A leucine near the end of a helix sits at the center of this site on bacterial ribulose-phosphate 3-epimerase, flanked by lysines and followed by a short loop. The binder is a nanobody that meets the helix mainly with CDR2 and the neighboring loops with CDR3.

Target: MIKIAPSLLACDFSRLEEEIRDVEKGGADLLHLDVMDGHYVPNITFGPVIVRAIRKLTKLPLDVHLMITDPEKYTPQFIESGADKITFHIEVKKNPIPLIKKIKLLGSKAGLSLNPETPIESLDGFLNLVDSILVMSVNPGFGGQHFIETSCEKIKHYKEMKEEKSLNFDIEVDGGVTLENAQKLIQSGVNTLIAGTTIFHTKDRKKTIQLLKGTY

Starting nanobody: QVQLVESGGGLAQAGGSLRLSCAASGRTLSNDAMAWFRQPPGKEREFVAAGSGNLEYTYYADSVKGRFTISRDNAKNTVYLQMNSLKPEDTAVYYCAAEGPPDSIGGRYYHYWGQGTQVTVSS

Structure prediction before any mutation:
């Protein structure tokens, strides 16, 4: 079953509650929350205070994507604020095992992500420890919207490893997801499509979510 | 089928001690992470302490670090929370929680929960 995770970064934050209600009624399965610190990526977004506000507005699972240089320091605050899953980047923690275990012990699901230039095999030793992996299909924090085709090969690799080893992690993709490429991504093995502007910059969010799932 | 039952709560004086127990049935939890959460009056439930199945990894909320200790007795399928140097702000209903299988419903790591035991700390 394919999940759709609208990225709230693309919503109109002056109308946050309405934006959340609209995608929730439209069939969103979870919300994706992009946290950026201006150091790991060249943008600053929001912190635990905003996650806490969002938690009060919805019961949807909150998938918090930490694009920050010190995810170990801030993970407890994000979980306390209502995160259901914490995803952090392998590039920041070469030995991610202690942080994966901390995230889970604090009561959250744990995910690992990798950037387009990071070798496929960088996650292979940790797939049995995580609840999800996130394949970035653009470089985070940069302008430009070019979907990077090698992302599909990463998705296929992780699908094959998941099946070969009988593992249960979700495969997610973020960056440049469009109505045009969604079915190719699904066929490559993705379980969750993360999309921002594709969903929020349309008039009919329900129709767009259904089209991304391939159910319209 | 899995049940977690907390016990050992009650009334304590500030500076005193209590030991909470969480007995599990319906499944052996020796390899599973176990945790304690609490809900103070009028507040949301908050994390207190957790440990991996072998206690190789433990984590404590800052508010209880150094005062509370999680332990377990796998022969009795039971996890404990030793609470020392109690403060009035430790007053809460304390819940035991256990790791479950992956569960897409709800999206949470701790699947099994007890009904809670009241701890009241008077000054």
């Amino acid at each position: 079953m394919i999940k759709i995770a609208p990225s709230l970064l693309a919503c109109d934050f002056s109308r946050l509650e309405e934006e959340i209600r609209d995608v929730e009624k439209g069939g969103a399965d979870l919300l994706h929350l992009d946290v950026m610190d201006g150091h790991y990526v060249p943008n600053i977004t929001f912190g635990p205070v905003i996650v806490r506000a969002i938690r009060k507005l919805t019961k949807l699972p909150l998938d918090v994507h930490l694009m920050i240089t010190d995810p170990e320091k801030y993970t407890p605050q994000f979980i306390e604020s209502g995160a259901d899953k914490i995803t952090f980047h392998i590039e920041v923690k070469k030995n991610p095992i202690p942080l994966i275990k901390k995230i889970k012990l604090l009561g959250s699901k744990a995910g690992l992500s990798l950037n387009p230039e990071t070798p496929i095999e960088s996650l292979d030793g940790f797939l049995n420890l995580v609840d999800s992996i996130l394949v970035m299909s653009v470089n985070p924090g940069f302008g430009g919207q070019h979907f990077i085709e090698t992302s599909c090969e990463k998705i296929k690799h992780y699908k094959e490893m998941k099946e070969e080893k009988s593992l249960n992690f979700d495969i997610e993709v973020d960056g440049g997801v469009t109505l045009e490429n969604a079915q190719k991504l699904i066929q490559s093995g993705v379980n969750t499509l993360i999309a921002g502007t594709t969903i929020f910059h349309t008039k009919d969010r329900k129709k767009t979510i259904q089209l991304l799932k391939g159910t319209y | 089928q899995v049940q977690l039952v907390e016990s050992g709560g009650g009334l304590a004086q500030a500076g005193g001690s209590l030991r909470l127990s969480c007995a599990a049935s319906g499944r052996t939890l020796s390899n599973d992470a176990m945790a304690w959460f609490r809900q103070p009056p009028g507040k949301e439930r908050e994390f207190v302490a957790a440990g991996s199945g072998n206690l190789e990894y433990t984590y404590y909320a800052d508010s209880v670090k150094g005062r509370f200790t999680i332990s377990r007795d796998n022969a009795k399928n039971t996890v404990y929370l030793q609470m020392n140097s109690l403060k009035p702000e430790d007053t809460a209903v304390y819940y035991c929680a256990a790791e479950g299988p992956p569960d897409s419903i709800g999206g949470r790591y701790y699947h099994y929960w007890g009904q809670g035991t009241q701890v009241t700390v008077s000054s």

Every structure and binding outcome here is predicted from a modeled interface, with nothing measured. Each step makes one swap in the reference, meaning the best design so far. Numbering is sequential along each chain and follows no antibody scheme.

## Step 1: G51S

G51 in CDR2 only grazes the target's central leucine, L105. All told, the G51S variant is predicted to bind more weakly, so glycine stays. Serine makes the same faint contact, which leaves the loss unexplained.

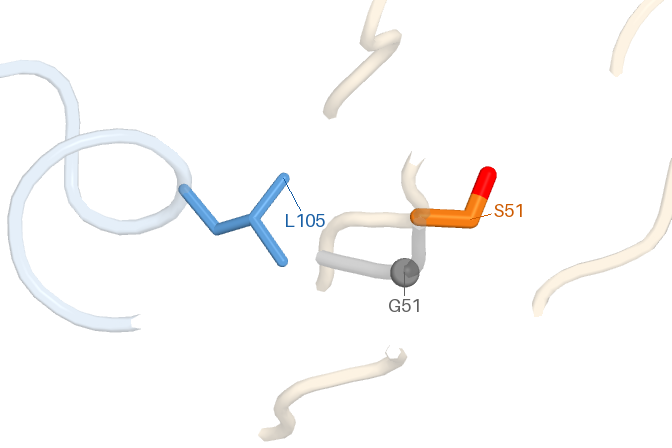
G51S beside target L105, with the old residue in gray, the new in orange and the target in blue. Dashes in these pictures mark polar contacts in a single prediction; only those that persist from model to model count as bonds in the text.

## Step 2: P102E

P102 in CDR3 brushes target N168. The computed verdict on P102E is neutral, and the reference stands. Glutamate lightly touches target N128 and N168, perhaps too lightly to matter.

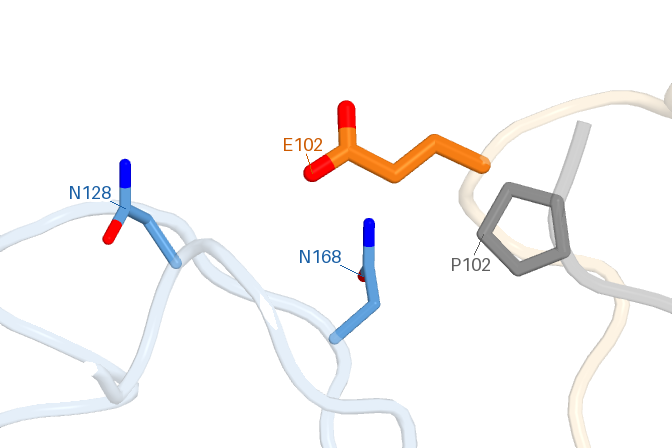
P102E with target N128 and N168.

## Step 3: Y57R

Y57 in CDR2 rests against P98 and K101 of the target helix. Placed in the reference, Y57R seems highly unfavorable to predicted binding and is dropped. The variant cannot be reliably positioned on the target. Losing the ring and bringing a positive charge toward a lysine could both contribute.

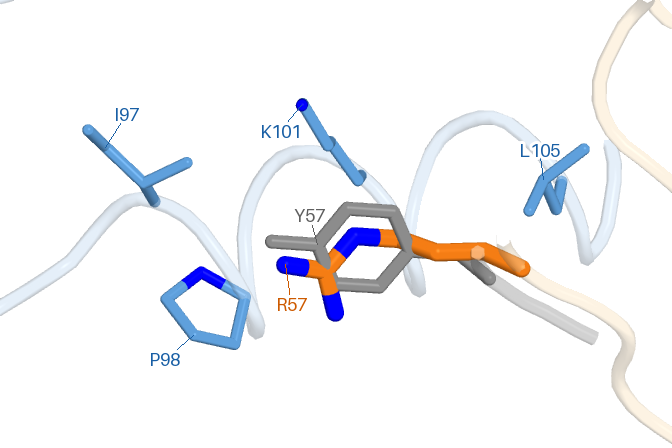
Y57R with target I97, P98, K101 and L105.

## Step 4: Y110F

Y110 in CDR3 lies against target L105 and G107 and hydrogen bonds to the leucine's backbone. With Y110F in place, the nanobody is expected to bind far worse, so tyrosine stays. No trustworthy complex emerges, but phenylalanine lacks only the hydroxyl, suggesting that the hydrogen bond is an important anchor.

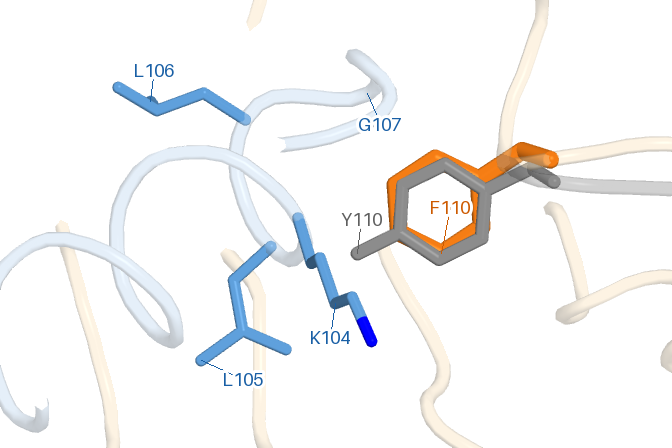
Y110F with target K104, L105, L106 and G107.

## Step 5: R108D

R108 in CDR3 forms a salt bridge with target D84, while sitting near the like charge of target R55. Overall, R108D is predicted to bind much more weakly and is discarded. Its placement is uncertain. Aspartate would probably repel D84, outweighing any attraction to R55.

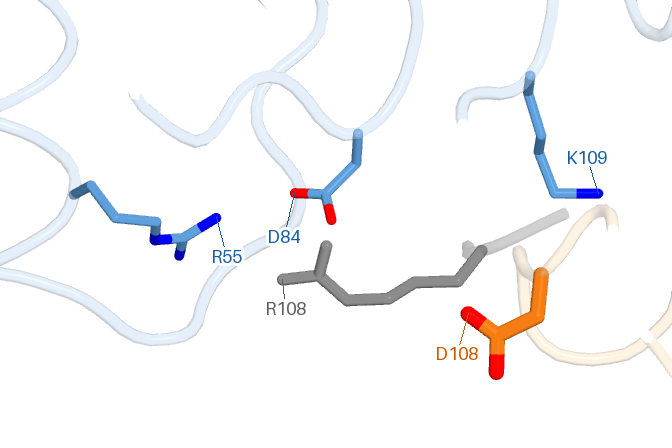
R108D with target R55, D84 and K109.

## Step 6: Y59W

Y59 in CDR2 leans on target K102. The modeled verdict on Y59W is a large loss, and the reference holds. There is no dependable structure to inspect, though the larger ring system may not fit against the helix.

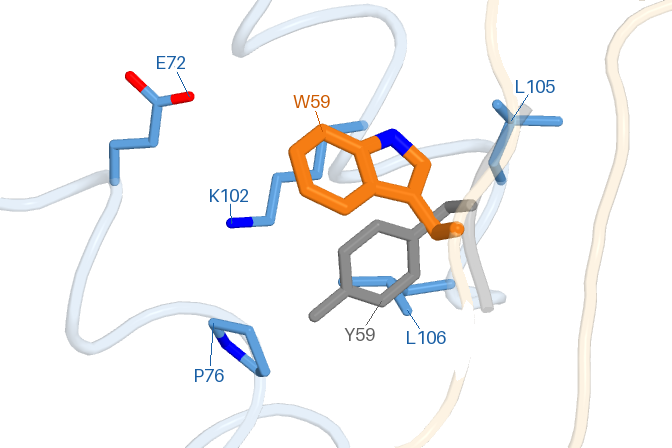
Y59W with target E72, P76, K102, L105 and L106.

## Step 7: A50M

A50 in CDR2 sets its methyl group against target L105. In the prediction, A50M appears strongly unfavorable, so alanine remains. The model settles on no convincing arrangement, possibly because methionine needs more room than the leucine leaves.

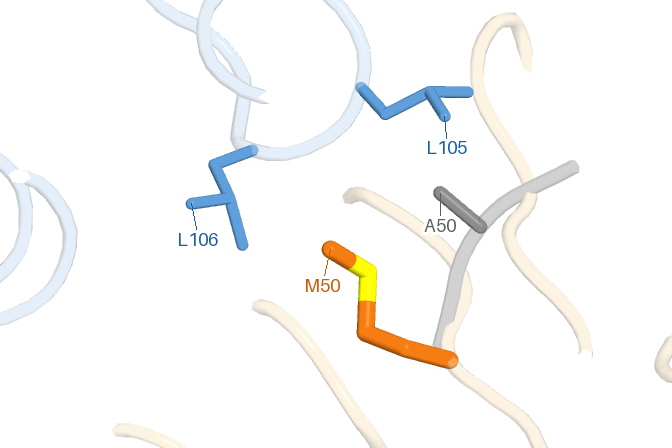
A50M with target L105 and L106.

## Step 8: S52D

S52 in CDR2 makes glancing contact with target L105. With S52D, the nanobody is expected to bind better, and this becomes the reference.

Aspartate skims target K101 and L105, while binder Y109 gains a backbone-to-backbone hydrogen bond with target G107. A negative charge plausibly suits the lysine-rich helix, although no salt bridge appears. The benefit may also come from the seating of CDR3.

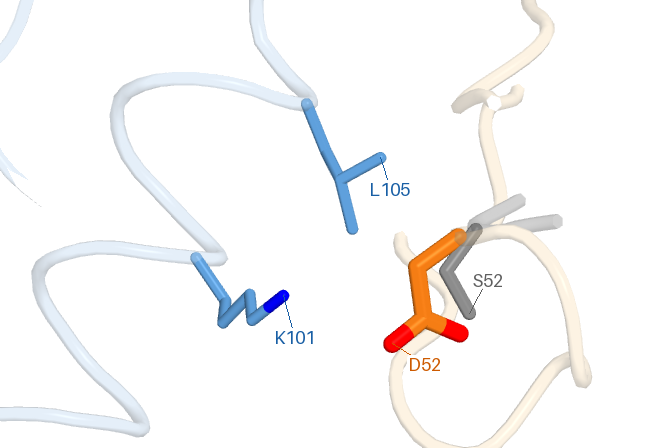
S52D with target K101 and L105.

## Step 9: Y109R

Besides making that backbone bond, Y109 in CDR3 lies along target K104, G107 and S108. All told, Y109R is predicted to bind more strongly and joins S52D in the reference.

Arginine keeps those contacts, reaches target K109 and forms a salt bridge with target D131, which likely outweighs the like charge of nearby K104. Elsewhere, binder R108 gains a hydrogen bond to the backbone of target I79, and binder Y59 shifts its packing from target L105 to L106.

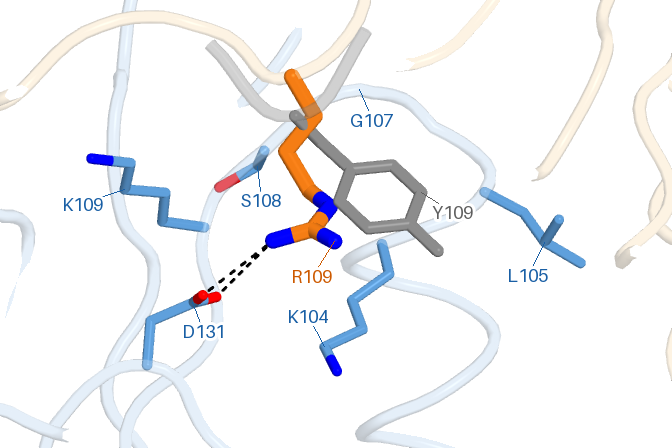
Y109R with target K104, G107, S108, K109 and D131.

## Step 10: G106K

G106 in CDR3 is just within reach of target P61, D84 and K109. The computed result for G106K is about even, so glycine is retained. Lysine only brushes D84, and binder Y57 loses its packing against target P98. The added charge apparently finds no firm partner.

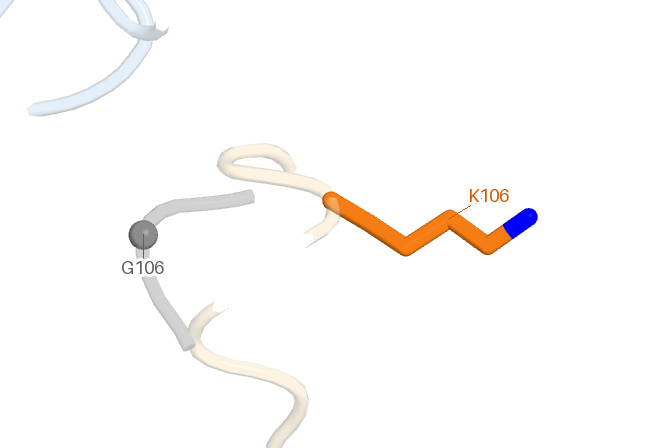
G106K with the old binder laid onto the new pose and no target residue close enough to draw.

## Step 11: Y59M

Binder Y59 now sits against target K102 and L106. It seems from the model that Y59M is very unfavorable to binding, and it is set aside.

Methionine contacts both residues plus target L105, while binder Y57 slips off target P98. Together with the tryptophan result, this suggests that tyrosine's particular shape or hydroxyl matters more than hydrophobic bulk.

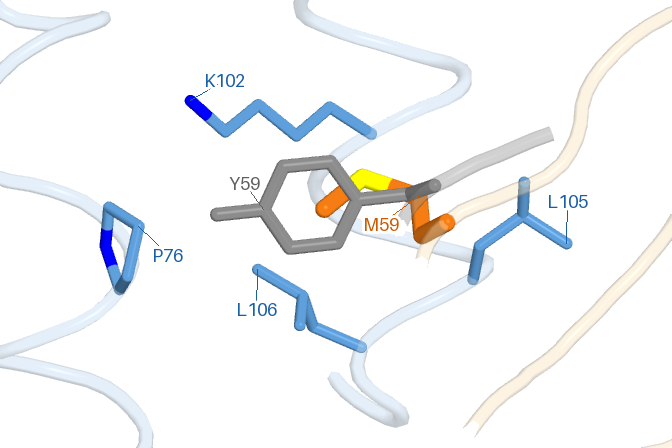
Y59M with target P76, K102, L105 and L106.

## Step 12: Y57M

In the reference, binder Y57 still covers target P98 and K101. With Y57M in place, expected binding is far worse, and the swap is dropped.

Methionine meets target K101 and L105 but misses P98. Binder R108 settles against target D84 yet loses its bond to target I79, and binder R109 parts from target K109. The ring may help position the whole nanobody.

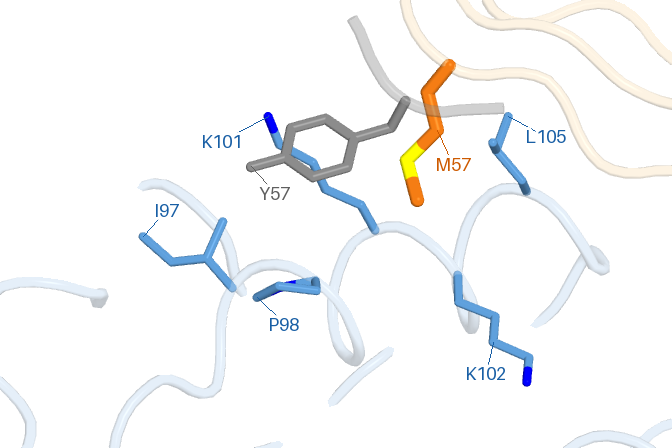
Y57M with target I97, P98, K101, K102 and L105.

## Step 13: Y57I

Y57I replaces the same ring over target P98 and K101 with a branched side chain. On balance, the variant is predicted to bind far more weakly, so tyrosine stays.

Isoleucine also trades P98 for target L105. Binder R108 again loses its bond to target I79, and binder R109 loses packing with target S108 and K109. Arginine, methionine and isoleucine all lack an aromatic face, which is probably what suits the proline.

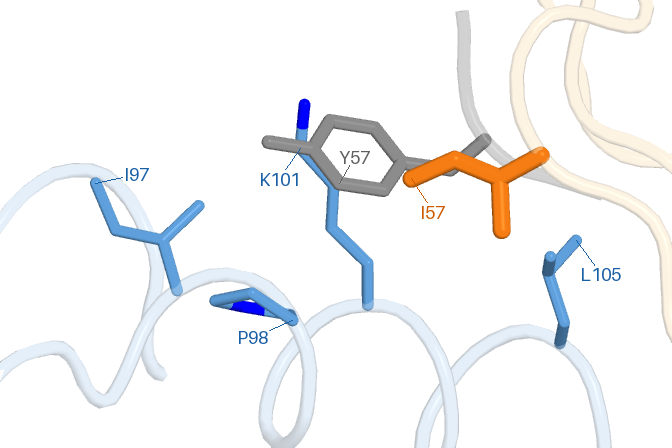
Y57I with target I97, P98, K101 and L105.

## Step 14: I105S

I105 in CDR3 lightly touches target K3 and K109. The predicted verdict on I105S is a gain, and it enters the reference.

Serine itself only grazes target P61 and K109, but the backbone of neighboring binder S104 gains a hydrogen bond to target K3. A small polar residue may let the loop settle more comfortably among the lysines.

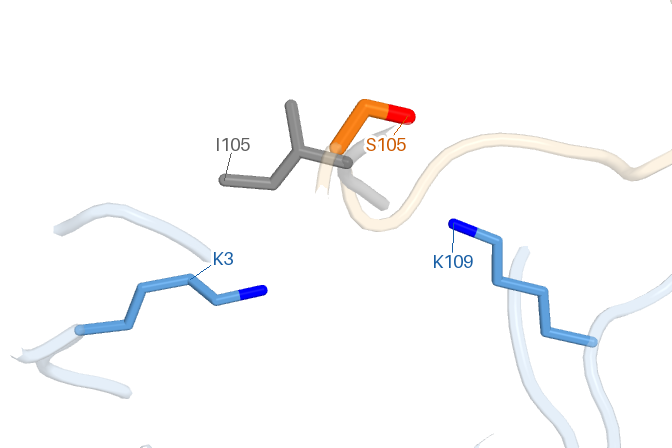
I105S with target K3 and K109.

## Step 15: R109Y

Binder R109 lies along target K104, G107, S108 and K109 and pairs with target D131. Placed in the current reference, the reversion R109Y appears unfavorable to predicted binding, so arginine remains.

Tyrosine keeps the backbone bond to target G107 but gives up the D131 salt bridge and K109 packing. Binder D103 loses its salt bridge to target K109, binder S104 switches its bond from target K3 to K109, and binder Y59 leaves target L106. As in step 9, arginine seems to help both directly and through its neighbors.

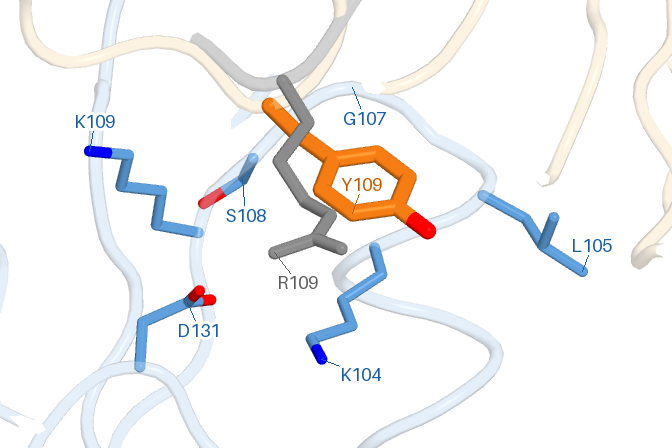
R109Y with target K104, G107, S108, K109 and D131.

## What this target wants

The best design carries S52D/I105S/Y109R. It is predicted to bind far better than the starting nanobody, with a confidently modeled interface.

Final nanobody: QVQLVESGGGLAQAGGSLRLSCAASGRTLSNDAMAWFRQPPGKEREFVAAGDGNLEYTYYADSVKGRFTISRDNAKNTVYLQMNSLKPEDTAVYYCAAEGPPDSSGGRRYHYWGQGTQVTVSS

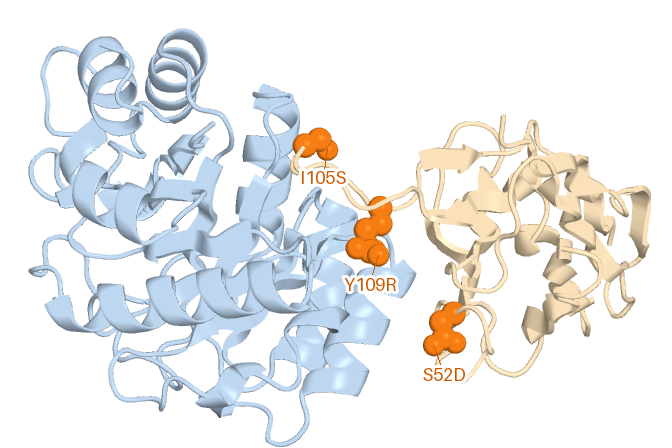
The final complex, with the target in pale blue, the binder in pale orange and the side chains of S52D/I105S/Y109R as orange spheres.

Along the target helix, the predictions favor a close fit: tyrosines at binder positions 57 and 59, a small alanine at 50, and a tyrosine at 110 to hydrogen bond with the backbone of target L105. Framework residue F47 also rests on target L106, though it is never varied.

Around that core, they favor arginines at binder positions 108 and 109, paired with target D84 and D131. Near the target's lysines, they prefer aspartate at binder position 52 and serine at 105, with the CDR3 backbone bonding to target K3 and K109.

The modeled results argue against replacing any of those tyrosines, enlarging binder positions 50 or 51, or reversing the charge at 108. The charges tried at binder positions 102 and 106 bring no predicted benefit.